The target is a bulb-type lectin domain-containing protein from Kitasatospora.

Target sequence: MKNRIARTIRATVGVASVALAAALIPAGSASASANSFPYPNCSYDAGGFYFQHNNGVLMPGAAACTDKYELTLQNDGNLVLYNSSGSAIWSSQTWGHTPGSAFMQSDGNFVLYDNNHNALWSTSTWGNSGAWFFFQPDGNLVVYTGGNQFDPSGPIWSTGTYGK

Starting nanobody, numbered sequentially along the chain: EVQLVESGGGLVQPGGSLRLSCAASGRTSRNPLMGWFRQAPGKGRELVASIGGNPRQTYYPDSVEGRFTISRDNAKRMVYLQMNSLRAEDTAVYYCAARLLGSDLTLEYYWGQGTQVTVSS

Folding the sequences together gives this model.
């Protein structure tokens, strides 16, 4: 049996988000792939990547990718979202730092730390215990307060990068 | 199109175990989000396990945590649900599900026909 439900994963929230700045990514060590991802040896998951407070961490130099998007914590300290053309469509704007890791904390804040445990950037979503961060296959990054990957609920932060 | 075929259901005693299998075929993304849902008579359908294309990305609700384990073999396009310590309240039709991203960036959901699991003494 086939049940087809056409639905767009979106989160529309009235919170501050980081706008994409042009030329955010040095082109030095990245190479183009068939999808032109700068980091083609990424960890792949067509369903996206989710980060809970005790599950999942993005380590320095790690890249996660879906069919059309790539999220990378670069060794220059920048957390960057690329589309399939290799264009940066969002970043944390944290280049020029030695990264430590990025992960979801138990307070519901998704945080990027440098190698000295200083916070470089966050979603500013603290006070939301149980919240989780979803790198969605549609190109959006979202913090949800509830649900699961099949039926996420309660969006409180997003990049708004669906379809970019 | 995507087809999902479940197998491995049956009758089992309380405290027993079953392993469900789901074979995926047709046009799929590599290693889509997969899950097992169940529906008891007169109840809504509920998610009991999900697994990303990366097998470490799993989820379980509290009702089955510690008793059920989802796994997958991406080369064979198979998804499994190991169900241990079964209880009468686990009696349901179990459905395999896949979520794919369509070319228009909408989510497409695919369901198997279901396999009956009955836990009874």
């Amino acid at each position: 049996m086939k049940n087809r439900i056409a639905r767009t994963i979106r989160a529309t929230v009235g919170v501050a988000s980081v706008a994409l700045a042009a030329a955010l990514i040095p082109a030095g060590s990245a190479s183009a792939s068939a999808n032109s991802f700068p980091y083609p040896n990424c960890s792949y998951d067509a369903g996206g990547f989710y980060f809970q407070h005790n599950n999942g961490v993005l380590m320095p130099g790690a890249a996660a990718c879906t069919d059309k998007y790539e999220l990378t914590l670069q060794n220059d300290g920048n957390l960057v979202l690329y589309n399939s053309s290799g264009s940066a469509i969002w970043s944390s704007q944290t280049w020029g730092h030695t990264p430590g890791s990025a992960f979801m904390q138990s307070d519901g804040n998704f945080v990027l730390y440098d190698n000295n445990h200083n916070a470089l950037w966050s979603t500013s979503t603290w006070g939301n215990s149980g919240a989780w961060f979803f790198f969605q296959p549609d190109g959006n990054l979202v913090v949800y307060t509830g649900g699961n990957q099949f039926d996420p609920s309660g969006p409180i932060w997003s990049t708004g990068t669906y379809g970019k | 199109e995507v087809q999902l075929v479940e197998s491995g259901g049956g009758l089992v005693q309380p405290g027993g175990s079953l392993r469900l299998s789901c074979a995926a075929s047709g046009r799929t993304s590599r290693n889509p989000l997969m899950g097992w849902f169940r529906q008891a008579p007169g109840k809504g359908r509920e998610l009991v396990a999900s697994i990303g294309g990366n097998p470490r990305q799993t989820y379980y609700p509290d009702s089955v945590e510690g008793r059920f384990t989802i796994s997958r073999d991406n080369a064979k396009r198979m998804v499994y649900l190991q169900m241990n310590s079964l209880r009468a309240e686990d009696t349901a039709v179990y459905y395999c599900a896949a979520r794919l991203l369509g070319s228009d960036l909408t989510l497409e959901y695919y369901w198997g026909q279901g396999t009956q699991v009955t836990v009874s003494s």

All structures and binding effects here come from computation rather than measurement.

## Positions 104 and 109

Will arginine in place of Asp104 and phenylalanine in place of Tyr109, both in CDR3, let the binder engage the target more strongly? No, far less strongly, by prediction. Asp104 has no steady contact, while Tyr109 rests against target Phe150 and hydrogen-bonds to its backbone. The mutant cannot be placed reliably, and neither change can be blamed alone. The starting design remains our reference, the best so far.

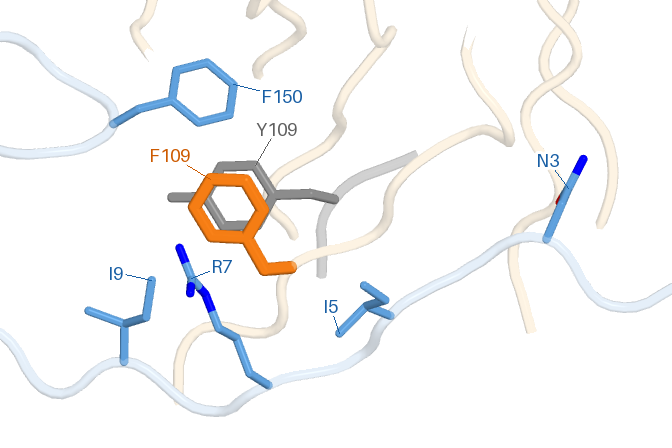
Phenylalanine (orange) in place of binder Tyr109 (gray), with target Asn3, Arg7, Ile9 and Phe150 (blue). In every panel, a dashed line is a polar contact in that particular model; the text counts only contacts that most of the models share.

## Positions 101 and 103

Weaker or stronger: the binder with tyrosine in place of Leu101 and aspartate in place of Ser103? Stronger, as modelled. In CDR3, Leu101 touches target Pro137, and the larger tyrosine reaches Asp138 too. Position 103, previously unengaged, hydrogen-bonds through its backbone to target Lys68. Either change could be helping, and both enter the reference.

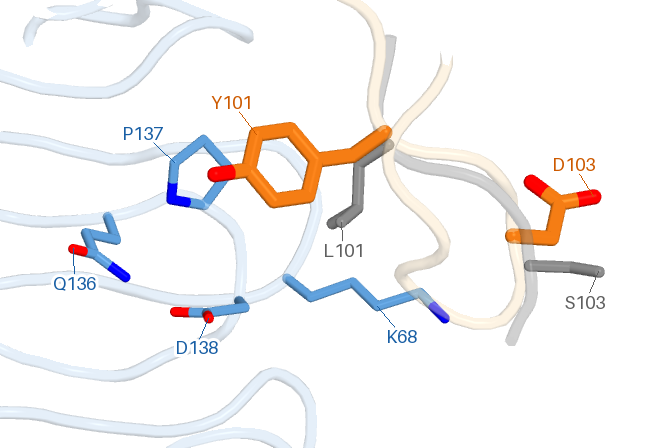
Tyrosine and aspartate in place of binder Leu101 and Ser103, with target Lys68, Pro137 and Asp138.

## Position 30

Is binding worse or better with histidine in place of Arg30? Neither; predicted binding is about unchanged. This CDR1 arginine forms a salt bridge with target Asp67. Histidine instead lies against Asp67 and hydrogen-bonds to target Tyr44, apparently an even trade. We keep arginine.

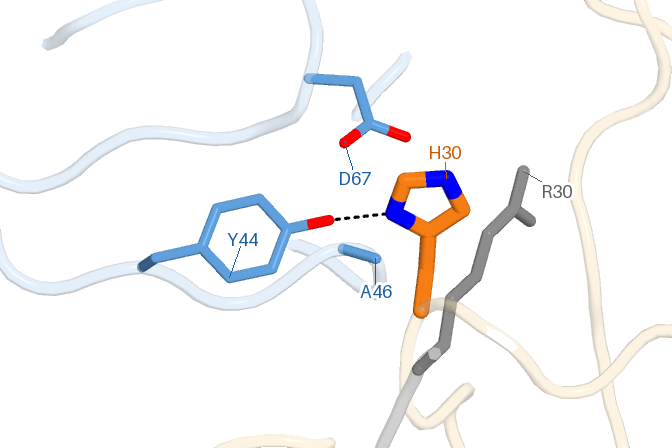
Histidine in place of binder Arg30, with target Tyr44, Ala46 and Asp67.

## Position 108

Is threonine in place of Glu108 something we'd regret ordering? No, it is expected to improve binding. Neither residue holds a steady target contact from this CDR3 position, so the contacts leave the gain unexplained. Thr108 joins the reference.

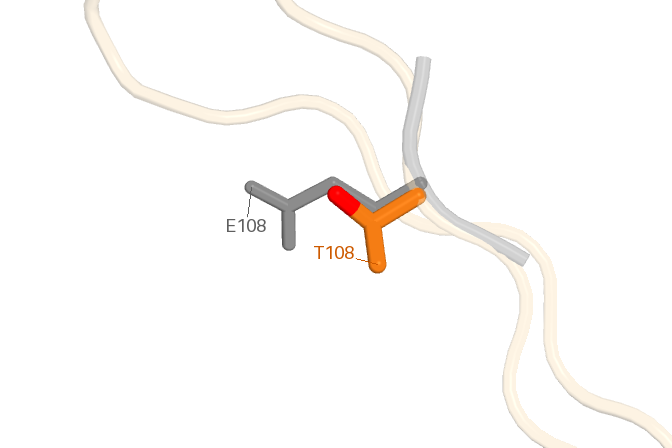
Threonine in place of binder Glu108, with no target residue near enough to draw.

## Positions 33 and 109

What do glutamate in place of Leu33 and tryptophan in place of Tyr109 do to affinity? They lower predicted affinity sharply. Leu33, in CDR1, sits against target Gln149 and Phe150, and Tyr109 also touches Phe150. A charge beside that nonpolar ring may be costly, but with two changes and no dependable pose, this is conjecture. Neither is kept.

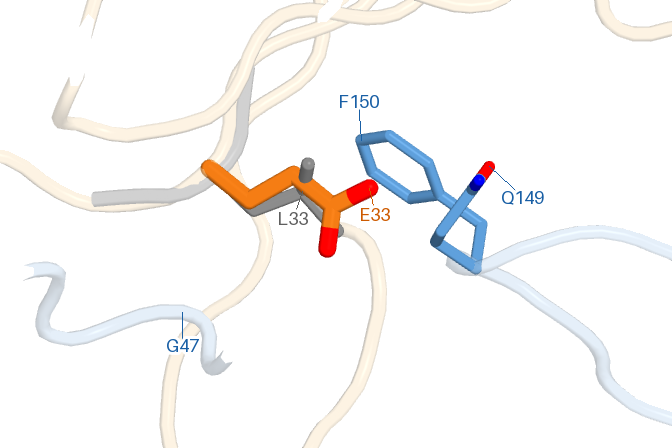
Glutamate in place of binder Leu33, overlaid on the reference pose, with target Gly47, Gln149 and Phe150.

## Positions 107 and 109

What's the verdict on tyrosine in place of Leu107 and aspartate in place of Tyr109? Favourable: computed binding improves. Leu107 has no steady partner in the reference, whereas Tyr107 leans on target Arg7. Asp109 gives up target Phe150 and only grazes Lys2 and Asn3 as the binder shifts. Tyr109 thus seems dispensable, at least alongside Tyr107. Both changes carry forward.

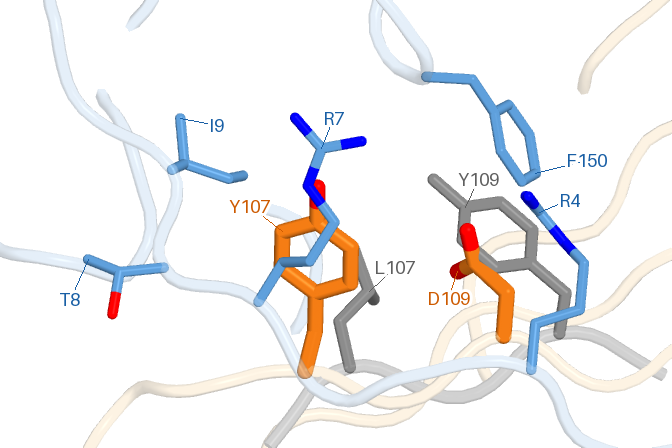
Tyrosine and aspartate in place of binder Leu107 and Tyr109, with target Arg4, Arg7 and Phe150.

## Position 33

Will asparagine in place of Leu33 let the binder engage more strongly? No, much less strongly, the prediction says. Asparagine hydrogen-bonds to the backbone of target Gly47 but loses leucine's packing against Gln149 and Phe150. The binder moves, and its framework Leu47 also leaves Phe150. Since the two side chains are similar in size, polarity is the likely problem. Leucine stays.

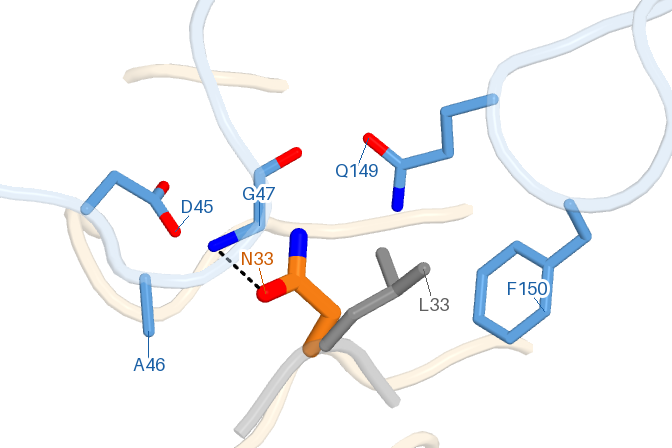
Asparagine in place of binder Leu33, with target Gly47, Gln149 and Phe150.

## Positions 30 and 33

Weaker or stronger: glycine in place of Arg30 with tyrosine in place of Leu33? Far weaker, as computed. In the reference, Arg30 touches target Tyr44, and Leu33 meets Gln149 and Phe150. Glycine removes a side chain and tyrosine may crowd leucine's space, but the mutant yields no trustworthy pose to check. The reference stands.

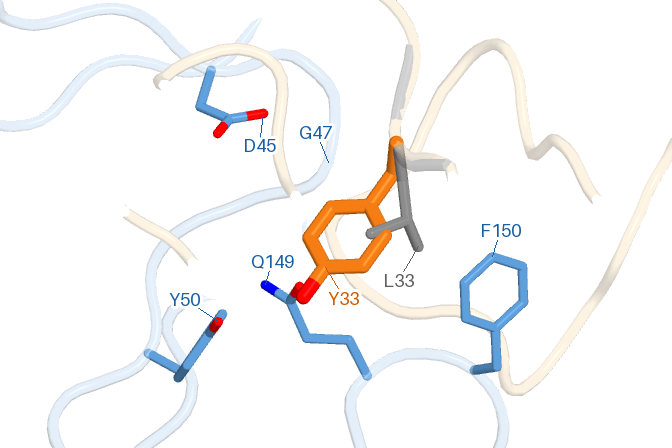
Tyrosine in place of binder Leu33, overlaid on the reference pose, with target Tyr50, Gln149 and Phe150.

## Position 105

Is binding worse or better with glycine in place of Leu105? Better, by prediction. Leucine contacts target Lys68, Tyr69 and Asp138, while glycine merely brushes Pro137 and Asp138. Yet the pose adjusts, bringing binder Tyr101 onto target Ala46 and Gly47, and binder Asp103 onto target Asp67. A small, flexible residue may let its CDR3 neighbours settle. Gly105 enters the reference.

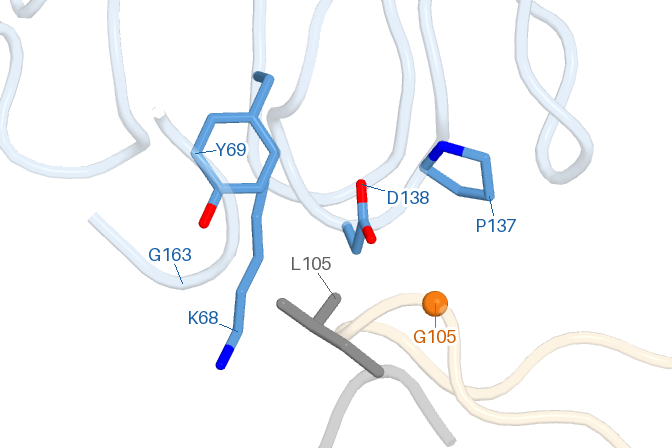
Glycine in place of binder Leu105, with target Lys68, Tyr69, Pro137 and Asp138.

## Positions 31 and 101

Would we regret ordering aspartate in place of Asn31 and leucine in place of Tyr101? Probably; modelled binding gets far worse. Position 31, in CDR1, has no steady contact either way. Leu101 keeps target Pro137 but loses Ala46 and Gly47, and binder Asp103 stops packing against target Asp67 and Lys68. Losing the ring is a plausible cause, though the added charge may matter too. We keep neither.

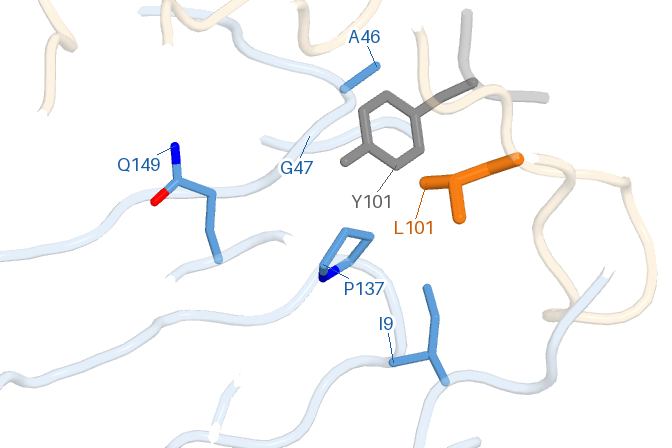
Leucine in place of binder Tyr101, with target Ala46, Gly47 and Pro137.

## Positions 30 and 99

What do leucine in place of Arg30 and tyrosine in place of Arg99 do to affinity? They are predicted to lower it greatly. Arg30 touches target Tyr44 and pairs with Asp67, while Arg99, in CDR3, lies against target Phe150 and hydrogen-bonds to its backbone. The mutant's placement is uncertain, and either loss could be responsible. Both arginines stay.

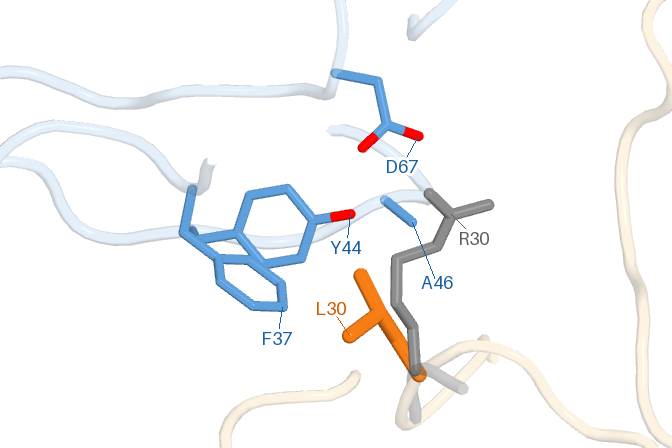
Leucine in place of binder Arg30, overlaid on the reference pose, with target Tyr44 and Asp67.

## Positions 53 and 101

What's the verdict on arginine in place of Gly53 and tryptophan in place of Tyr101? Unfavourable, with much weaker computed binding. Tryptophan keeps tyrosine's target partners, Ala46, Gly47 and Pro137. Arg53, in CDR2, retains the backbone hydrogen bond to target Asp45 and adds contacts with Tyr44 and Asp45. But the binder shifts, its Asn54 losing Asp45 and its Arg30 losing Tyr44. Bulk at 53 is a suspect, though untested alone. Both changes are dropped.

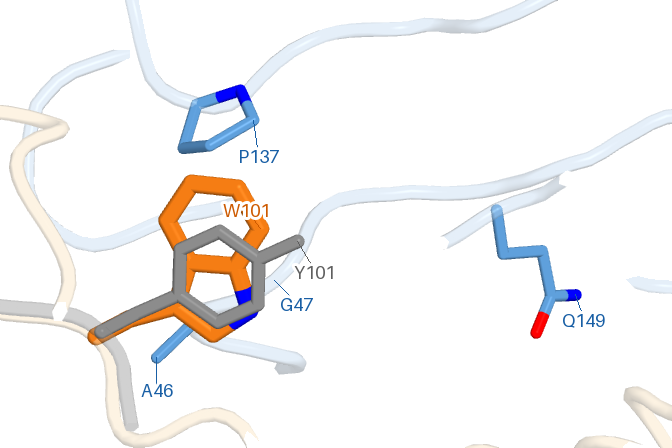
Tryptophan in place of binder Tyr101, with target Ala46, Gly47 and Pro137.

## Position 33 again

Will valine in place of Leu33 let the binder engage more strongly? No, less strongly, as modelled. Valine still touches target Phe150 but no longer reaches Gln149. It costs less than asparagine does, suggesting that nonpolar character and length both count. The reference keeps leucine.

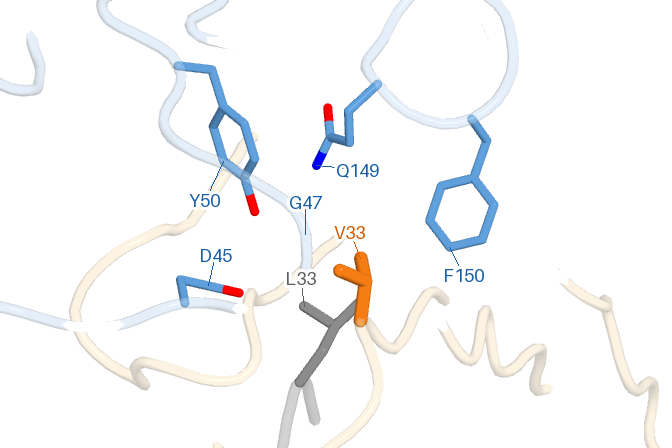
Valine in place of binder Leu33, with target Gln149 and Phe150.

## Position 57

Weaker or stronger: the binder with asparagine in place of Gln57? Weaker, by prediction. This CDR2 glutamine hydrogen-bonds to target Asp45 and the backbones of Gly48 and Tyr50, and rests against Phe49 and Tyr50. Asparagine loses the Tyr50 hydrogen bonds and the Phe49 contact, probably because its amide sits on a shorter arm. Glutamine stays.

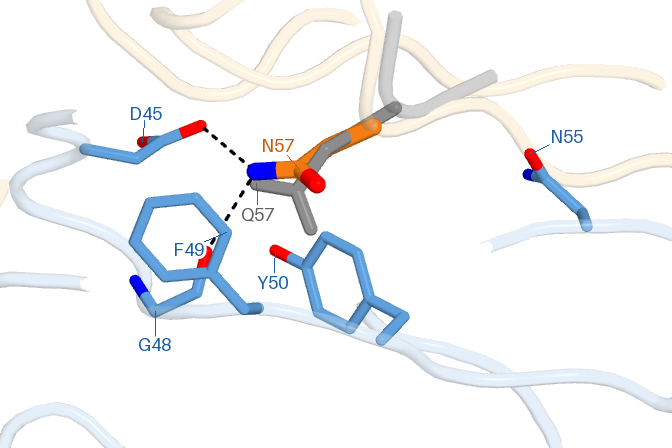
Asparagine in place of binder Gln57, with target Asp45, Gly48, Phe49 and Tyr50.

## Positions 52 and 53

Is binding worse or better with aspartate in place of Gly52 and alanine in place of Gly53? Far worse, as computed. Gly52 only skims target Asp45 and Tyr50, whereas aspartate brings a negative charge close to Asp45. The pose changes, and binder positions 53 and 54 lose their backbone hydrogen bonds to Asp45. Repulsion, crowding or both may be at work. We keep the glycines.

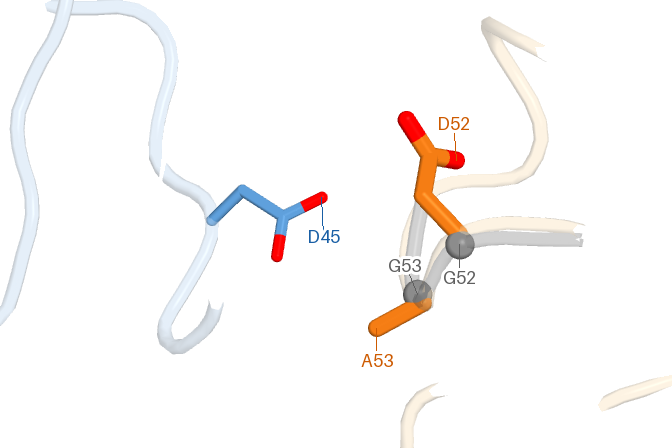
Aspartate and alanine in place of binder Gly52 and Gly53, with target Asp45 and the reference overlaid on the mutant's pose.

## Position 102

Would we regret ordering tyrosine in place of Gly102? Not really; expected binding is about the same. Glycine lightly touches target Asp67, while tyrosine meets Arg4. CDR3 gains other contacts near the target's N-terminus, but its Asp103 loses a salt bridge with target Lys68, perhaps cancelling the benefit. The reference stands.

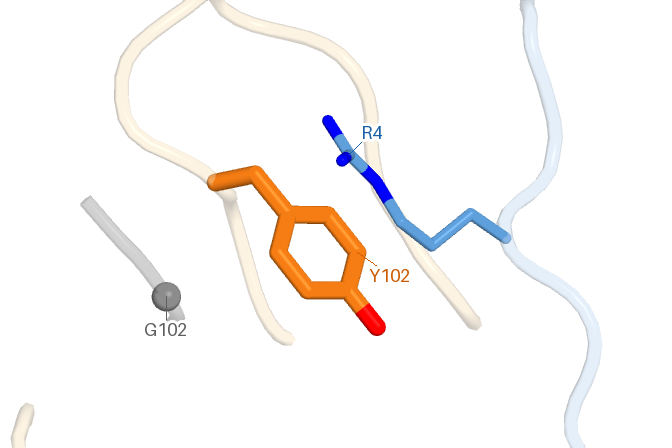
Tyrosine in place of binder Gly102, with target Arg4.

## What the predictions favour

The best design carries Tyr101, Asp103, Gly105, Tyr107, Thr108 and Asp109, and is predicted to bind far better than the start, with a confidently modelled interface.

Its sequence: EVQLVESGGGLVQPGGSLRLSCAASGRTSRNPLMGWFRQAPGKGRELVASIGGNPRQTYYPDSVEGRFTISRDNAKRMVYLQMNSLRAEDTAVYYCAARLYGDDGTYTDYWGQGTQVTVSS

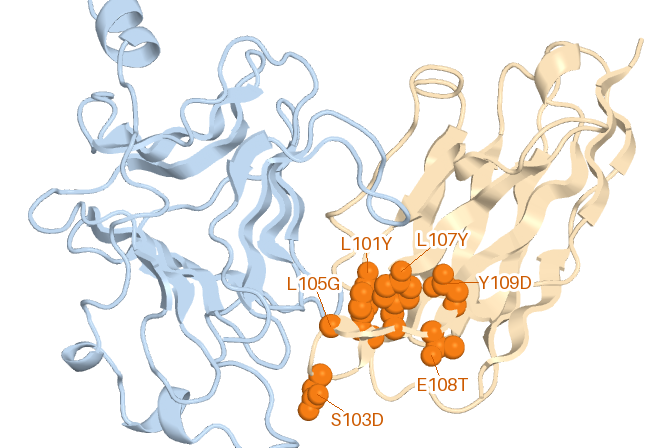
The final complex, target pale blue and binder pale orange, with side chains that differ from the start as orange spheres.

Around target Phe150, the predictions favour a largely nonpolar cradle of binder Leu33, Phe37 and Leu47, joined by Ser50 and Arg99. Leucine outperforms both shorter and polar replacements at 33. In CDR2, they favour glutamine's reach at 57 and glycines at 52 and 53, where the binder's backbone approaches target Asp45.

In CDR3, they favour tyrosine at 101 against target Ala46, Gly47 and Pro137, aspartate at 103 beside target Lys68, and glycine at 105. Binder position 30, facing target Tyr44 and Asp67, accepts arginine or histidine. The changes at 107 to 109 accompany predicted gains but hold no steady contacts in the final complex.

The predictions argue against polarity at binder position 33, shortening Gln57 and, less certainly because those changes come in pairs, negative charge or bulk beside target Asp45.